Biochemist: What are the two sequences?

Structural biologist: The target is a DUF3168 domain-containing protein from Bacteroidaceae, possibly just one domain of it: MNSTLKVFQFIKETLLGNEAISNKVAQHVFPISVLREVPLPYIIYNPSYTGKDDSKDGIFERSVTIDFYAFSDNMDGAIELISEIEKAFSNIEGTEYFPVSDSETESWSFSEEDKVYGGIITINLKTD

The starting design is an 87-residue minibinder: EPRFDRLLYRLLSQAKSPAQLKRRYRFFRHLFAARLYRRARREAEDDDDDDDDDDEDEEKKLRKKLNKFDKVADKIFKRALKKLLRQ

Predicted structure:
Amino acid sequence: MNSTLKVFQFIKETLLGNEAISNKVAQHVFPISVLREVPLPYIIYNPSYTGKDDSKDGIFERSVTIDFYAFSDNMDGAIELISEIEKAFSNIEGTEYFPVSDSETESWSFSEEDKVYGGIITINLKTD
Amino acid sequence: EPRFDRLLYRLLSQAKSPAQLKRRYRFFRHLFAARLYRRARREAEDDDDDDDDDDEDEEKKLRKKLNKFDKVADKIFKRALKKLLRQ
């Protein structure tokens, strides 16, 4: 299994295995995009790799940057999802991934008429 | 009304890197899609079922709206990226 497929699987399992998250979104976690109607709330994730090093010691370390997009029908719901995502990916001991302490968050509300509220968290991990 | 066009350009013009520009573009597109789906849901709930061909056609209508958004948004993205790279 290549590294890209492994990271998508890791993210999905981490999100759905977290009760605080799965109690809110059920199974509604999607890679990259959603092209159909999905009830709020839900999460979209988009990982990307950055190759780090051709170490002469044979150690290869890669950086993984994951963008999470959380959507809810209320602002508190979006903020709570972003917070729970940050917590979930800070507690990943025993996996092949290691958190880096430079995550970024952005929160935006959009259109009270449509009651769609969203936020972004970007989480950086390292892997071997 | 093109309130999204103005908001999108403002959001993208504030980006400090190509990576942040991409993240904000993707975020805004997802937000726009979520809005379209909720509007389509409300309209479907208000109809009296006098339209026989609406399930598949409704998704095609949403897809068309997203494609139109993508064309406009792509121009705005390219403009913001060009400005960012000229600094």
């Amino acid at each position: 299994m290549n590294s890209t497929l492994k990271v998508f699987q890791f993210i999905k399992e981490t999100l759905l295995g977290n009760e605080a998250i799965s109690n809110k979104v059920a199974q509604h976690v999607f890679p990259i995009s959603v092209l159909r109607e999905v009830p709020l709330p839900y999460i979209i994730y988009n990982p990307s790799y950055t190759g780090k090093d051709d170490s002469k010691d044979g150690i290869f370390e890669r950086s993984v940057t994951i963008d999470f997009y959380a959507f809810s029908d209320n602002m508190d719901g979006a903020i709570e999802l972003i917070s729970e995502i940050e917590k979930a990916f800070s507690n990943i001991e025993g996996t092949e991934y290691f958190p880096v302490s430079d995550s970024e968050t952005e929160s935006w509300s959009f259109s009270e008429e449509d009651k769609v509220y969203g936020g972004i968290i970007t989480i950086n991990l390292k892997t071997d | 009304e093109p309130r999204f066009d103005r908001l999108l350009y403002r959001l993208l013009s504030q980006a400090k890197s190509p990576a942040q520009l991409k993240r904000r573009y993707r975020f805004f597109r997802h937000l726009f899609a979520a809005r379209l789906y909720r509007r389509a849901r409300r309209e479907a709930e208000d109809d009296d079922d006098d339209d026989d061909d609406d399930d598949e056609d409704e998704e095609k209508k949403l897809r068309k709206k997203l494609n139109k958004f993508d064309k406009v948004a792509d121009k705005i993205f390219k403009r913001a990226l060009k400005k960012l790279l000229r600094q």

Biochemist: Where do they meet?

Structural biologist: The binder's second helix lies across the target's strands, with help from the first helix. The target offers a hydrophobic patch that includes Y69, F71, W108, F110, V116 and I120. Acidic D67, E104 and E106 lie toward one end, and loops bearing E37 and D114 toward the other. All structures and binding effects here are computed estimates, and would need experiments to confirm them.

Biochemist: What does R42N do to the binder?

Structural biologist: The prediction is essentially unchanged. R42, in the second helix, forms a salt bridge with the target's D114, whereas asparagine finds no lasting partner. That bridge seems dispensable, perhaps because the binder's R35 and R39 also pair with D114. The starting design remains the reference, the best so far, on which each variant is built.

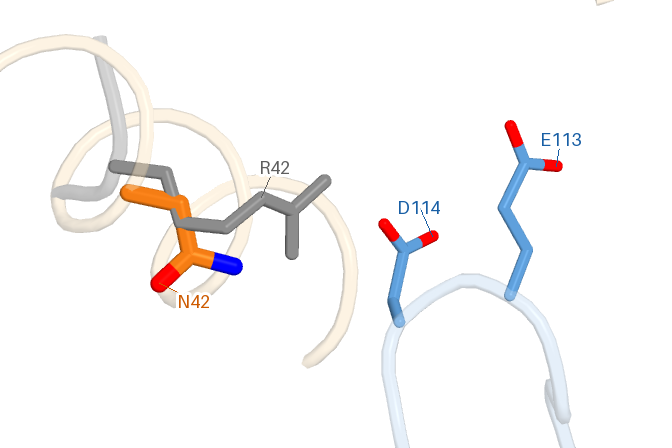
R42N near the target's E113 and D114, with the old side chain in gray, the new one in orange and target residues in blue. Only one of the repeated predictions is pictured each time, with dashes for its possible hydrogen bonds; the text counts only contacts that most of the models share.

Biochemist: And R38W, a turn earlier?

Structural biologist: That variant is expected to be a weaker binder. R38 rests against the target's L40 and V116 and hydrogen-bonds to the backbone of D114. With tryptophan the binder cannot be placed reliably, so I can only suggest that the rigid ring is too bulky there.

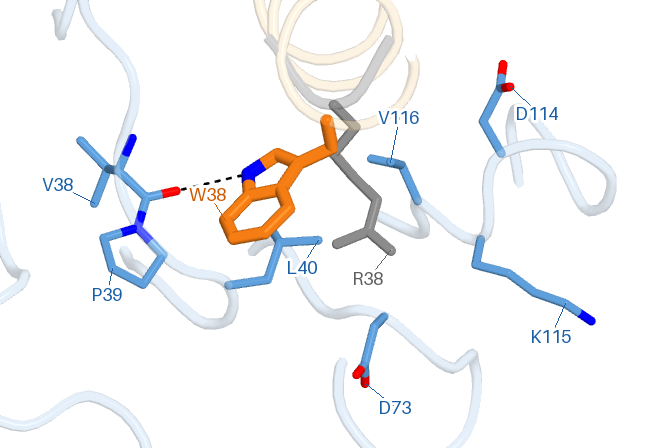
R38W with the target's L40, D114, K115 and V116.

Biochemist: What about F4I + R24A, one change in each helix?

Structural biologist: The pair comes out far behind in the prediction. In the reference, F4 touches the target's F110, while R24 pairs with E106 and leans on W108. The variant has no trustworthy binding arrangement. Alanine cannot keep the salt bridge, but with both changes made together I cannot apportion the loss.

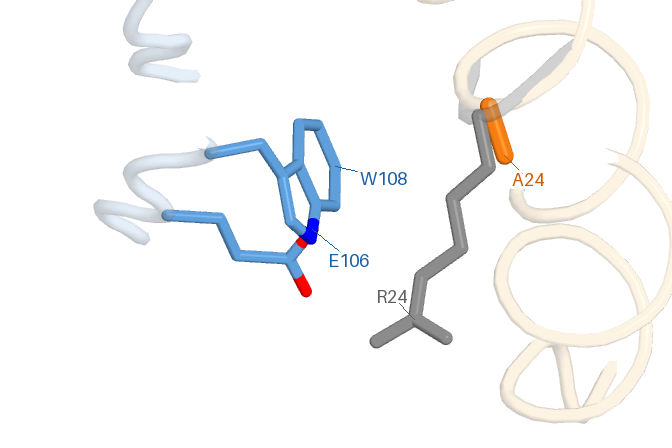
R24A beside the target's E106 and W108.

Biochemist: How does H30Q fare?

Structural biologist: It is predicted to stabilize the complex, and becomes the reference. H30, in the second helix, hydrogen-bonds to the target's I32 backbone and touches S33, I44, Y69 and F71. Glutamine stays against I44 and F71, but bonds instead to Y42 and the backbone of V34. Its flexible amide probably suits the polar groups at this edge of the patch better.

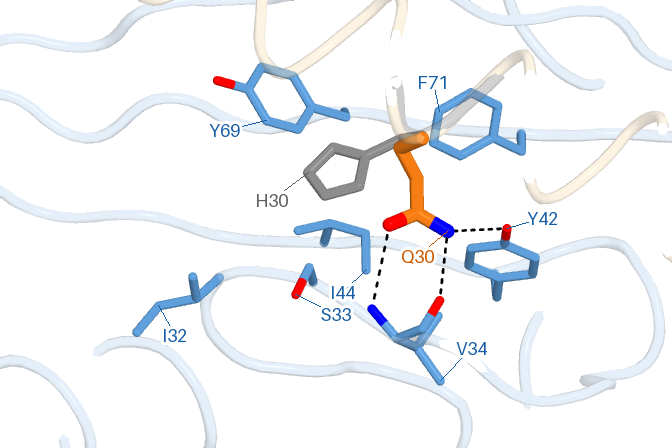
H30Q among the target's I32, V34, Y42, I44 and F71.

Biochemist: Suppose we add L11M + A34I.

Structural biologist: Together they come out ahead in the prediction, and both are carried forward. In the first helix, M11 meets the target's W108 just as leucine does. In the second, A34 only grazes Y42 and V116, whereas isoleucine nestles among L40, Y42, F71 and V116. Filling that hydrophobic space is a plausible explanation, though neither change is tested alone.

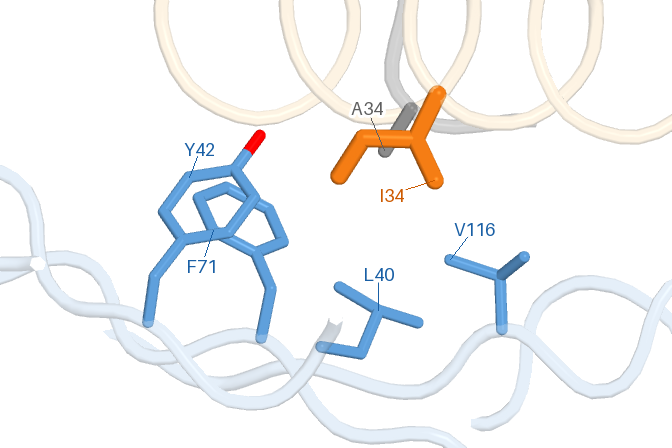
A34I with the target's L40, Y42, F71 and V116.

Biochemist: What happens with Y37K?

Structural biologist: It is predicted to destabilize the complex. The binder's Y37 lies along the target loop from L35 to E37, hydrogen-bonding to the L35 backbone. Lysine keeps those contacts and adds backbone bonds to V34 and R36, so the contacts don't explain the loss. Tyrosine stays.

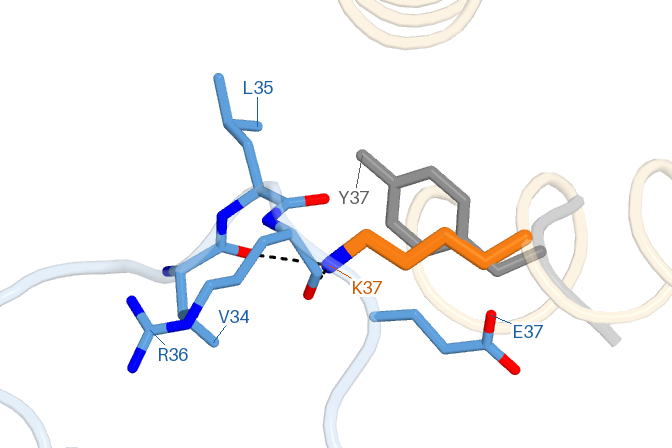
Y37K alongside the target's V34, L35, R36 and E37.

Biochemist: And F27L, in the second helix?

Structural biologist: Expect a stronger binder, according to the prediction, so this is the new reference. F27 sits at the heart of the patch, over the target's Y69, F71, W108, G118, G119 and I120. Leucine keeps all but W108, while the binder's F28 gains F110 and its L31 gains W108 and Y117. The smaller side chain may let the helix settle more snugly.

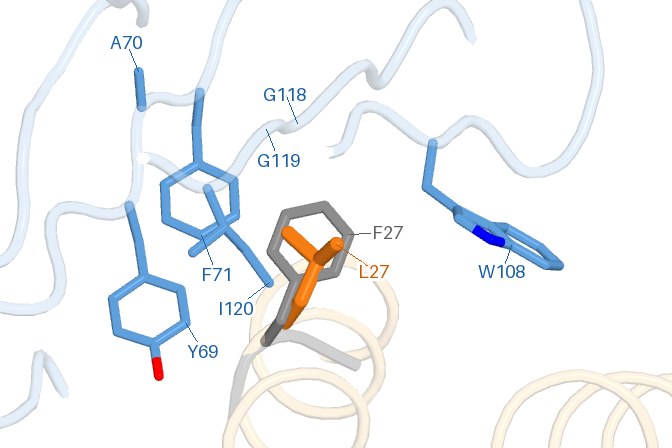
F27L over the target's Y69, F71, W108, G118, G119 and I120.

Biochemist: Where does R24N leave us?

Structural biologist: Far behind the reference in the prediction. The binder's R24 forms a salt bridge with the target's E106, and the short, neutral asparagine merely brushes E106, W108 and I120. This single change suggests that reach and positive charge matter here, which also fits the variant containing R24A.

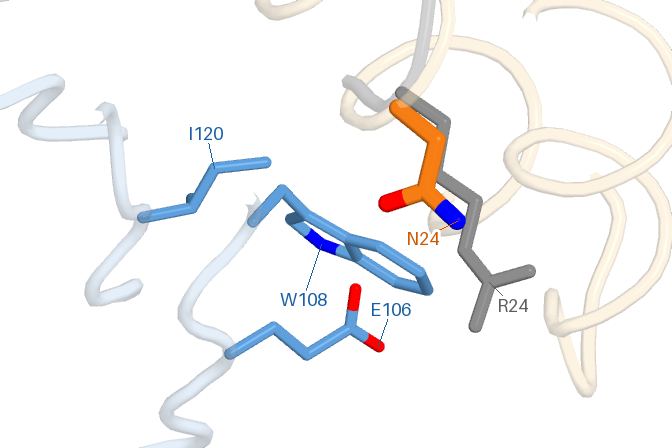
R24N near the target's E106, W108 and I120.

Biochemist: What about the same change next door, R23N?

Structural biologist: This is expected to be a much weaker binder. R23 pairs with the target's D67 and E104, hydrogen-bonds to T122 and lies against I120. Asparagine makes hydrogen bonds to D67 and Y69, but these apparently cannot replace a long, charged side chain spanning the acidic cluster.

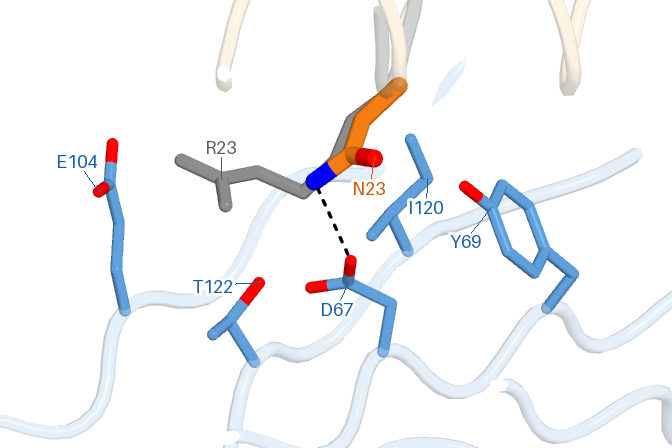
R23N among the target's D67, Y69, E104, I120 and T122.

Biochemist: How about Q30L + R35K?

Structural biologist: The combination is predicted to destabilize the complex severely. L30 touches the target's I44, Y69 and F71, but cannot make glutamine's hydrogen bonds to V34 and Y42. K35 stays against D114, yet loses arginine's salt bridge to it and the contact with F110. Either change, or both, could be responsible.

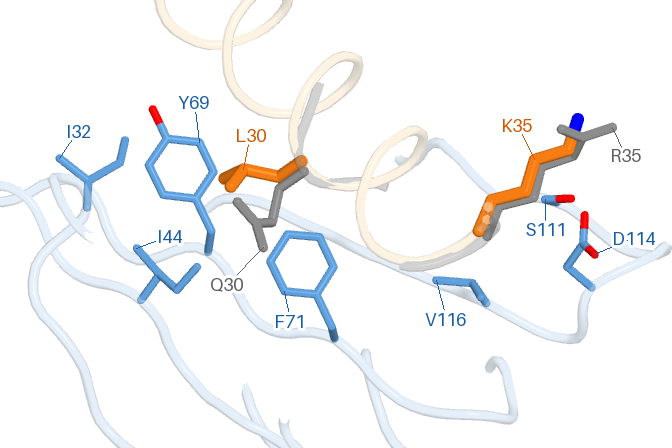
Q30L + R35K with the target's I44, Y69, F71 and D114.

Biochemist: Back at position 38, what does R38N do?

Structural biologist: It comes out about level in the prediction, and the reference stays. The binder's R38 now touches the target's L40 and bonds to the K115 backbone, while asparagine bonds to the D114 backbone instead. Taken with R38W, this suggests that the charge is optional and a small polar residue fits more easily than a large ring.

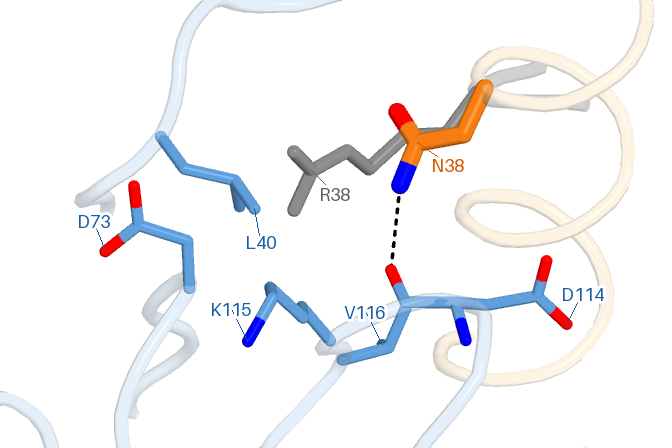
R38N near the target's L40, D114 and K115.

Biochemist: And L27E?

Structural biologist: A far weaker binder is expected. L27 covers the target's Y69, F71, G118, G119 and I120, and with glutamate no dependable model of the complex emerges. The likely cost is burying a negative charge against a hydrophobic surface.

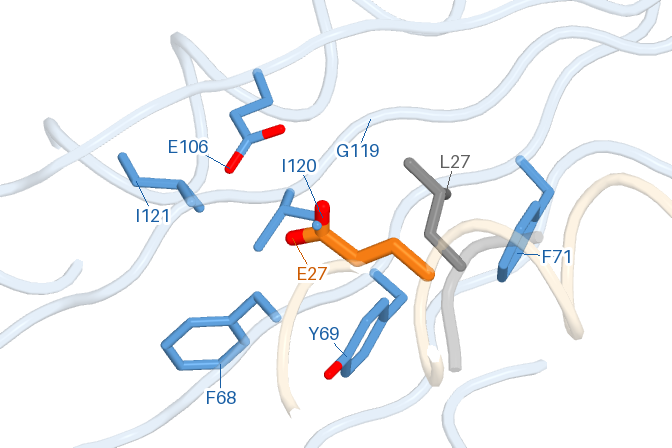
L27E, laid onto the reference's pose, with the target's Y69, F71, G119 and I120.

Biochemist: Then L27V?

Structural biologist: It also falls far behind in the prediction. Valine touches the target's Y69, W108 and I120, but loses F71, G118 and G119. Glycines have no side chains, so the binder must reach down to the strand, and valine is probably too short. Leucine seems the best size, between valine and phenylalanine.

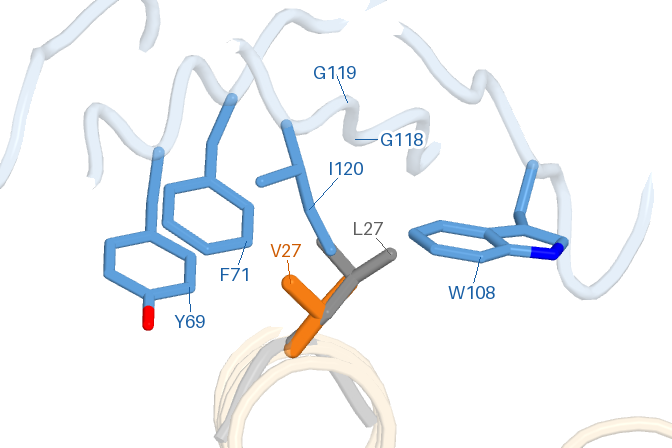
L27V over the target's Y69, F71, W108, G118, G119 and I120.

Biochemist: What does L31P do, a turn further along?

Structural biologist: It is predicted to destabilize the complex greatly. The binder's L31 sits among the target's F71, W108, F110, V116 and Y117. The proline variant has no reliable placement. Proline lacks the backbone NH that a helix needs, so it may distort the main binding helix as well as remove those contacts.

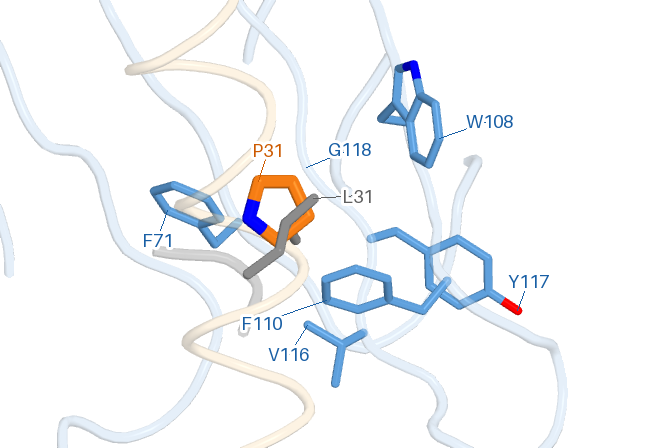
L31P, laid onto the reference's pose, with the target's F71, W108, F110, V116 and Y117.

Biochemist: What about L7W, in the first helix?

Structural biologist: That one is expected to be a stronger binder, and takes over as the reference. L7 only skims the target's W108, whereas tryptophan lies against F110. The broad ring probably covers more of the patch's aromatic edge. Other contacts shift too: the binder's R24 gains W108, while its F32 loses F110 and its R35 loses the salt bridge to D114.

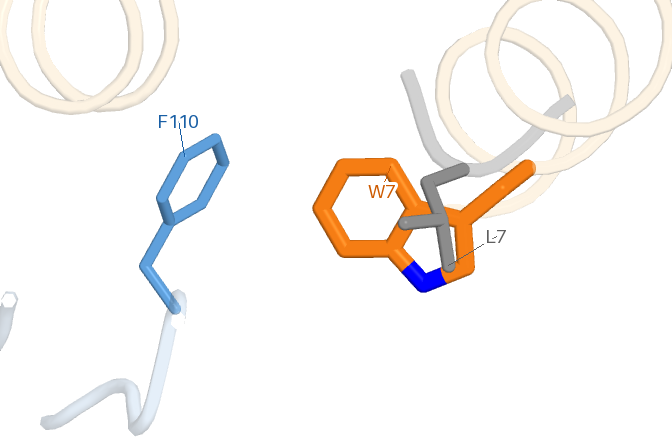
L7W beside the target's F110.

Biochemist: And R35E + R39S?

Structural biologist: The prediction puts this variant far behind. E35 still touches the target's F110 and D114, but brings a negative charge close to that aspartate. S39 loses arginine's salt bridge to D114 and makes no persistent contact. Repulsion and lost attraction could both contribute, and this variant cannot separate them.

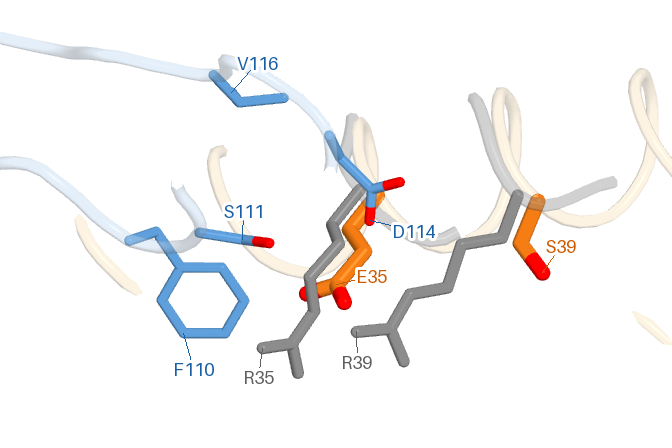
R35E + R39S near the target's F110 and D114.

Biochemist: How does F28M compare?

Structural biologist: It is expected to be a weaker binder. F28, in the second helix, rests against the target's W108, while methionine just grazes S109. The binder's R24 also loses W108, and its Q20 loses a hydrogen bond to E106. The aromatic ring may help hold this stretch in place.

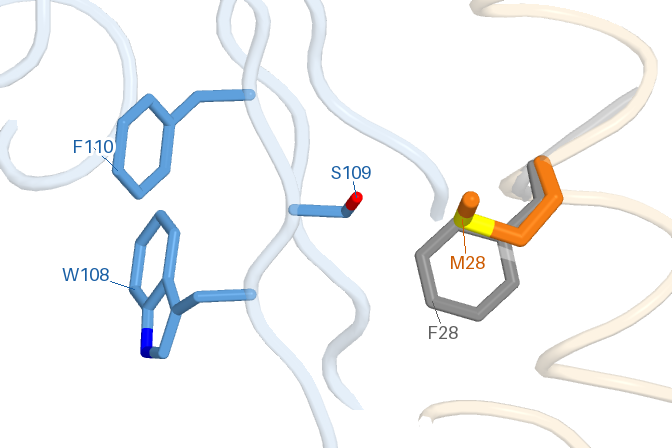
F28M with the target's W108, S109 and F110.

Biochemist: And L31I?

Structural biologist: It is predicted to destabilize the complex substantially. Isoleucine keeps the target's F71, F110 and V116 but loses Y117, and the binder's R26 loses its bond to the I32 backbone. Those modest differences hardly explain so large a drop. Branching close to the backbone may suit the helix or the site less well.

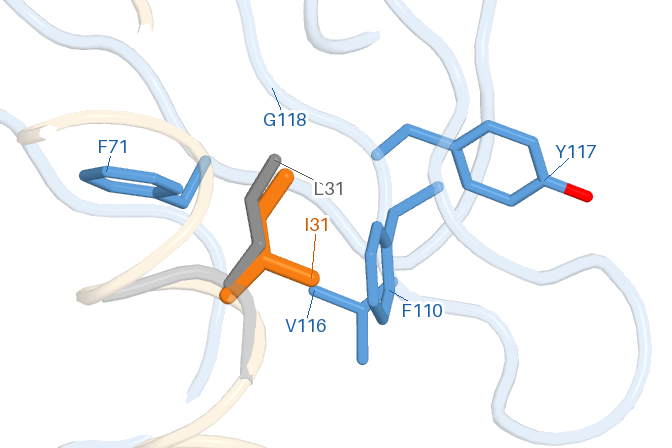
L31I among the target's F71, F110, V116 and Y117.

Biochemist: So which design is best overall?

Structural biologist: The one carrying L7W + L11M + F27L + H30Q + A34I. It comes out far ahead of the start in the prediction, with a confidently modelled interface. Its sequence is: EPRFDRWLYRMLSQAKSPAQLKRRYRLFRQLFAIRLYRRARREAEDDDDDDDDDDEDEEKKLRKKLNKFDKVADKIFKRALKKLLRQ

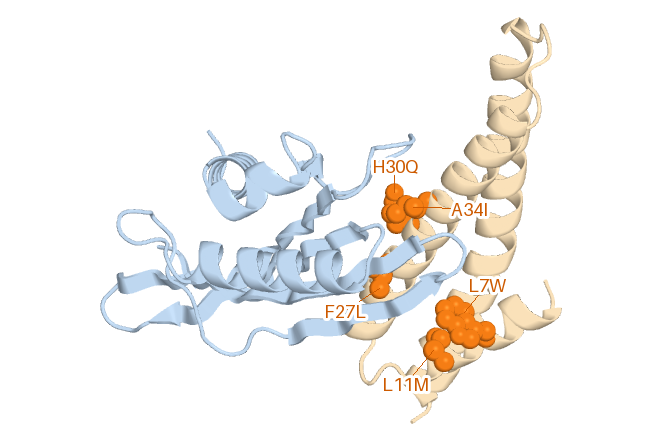
The final complex, with the target in pale blue, the binder in pale orange and side chains that differ from the start as orange spheres.

Biochemist: What does this target want from a binder?

Structural biologist: The predictions favor a helix with a closely fitted hydrophobic center: leucine at binder position 27, over the target's Y69, F71 and I120, and leucine at 31, against F110 and V116. Around these they favor F28 beside the target's W108, W7 beside F110, and I34, supported only together with M11. At the rim, they prefer Q30, which hydrogen-bonds to the target's Y42, and Y37 along the loop.

Charge matters most clearly at the binder's R23 and R24, facing the target's D67, E104 and E106. Keeping R35 and R39 near D114 looks prudent, though they are only changed in combinations, while binder positions 38 and 42 each tolerate asparagine. The predictions argue against glutamate or valine at 27, proline or isoleucine at 31, a bulky ring at 38, and short, neutral side chains at 23 and 24.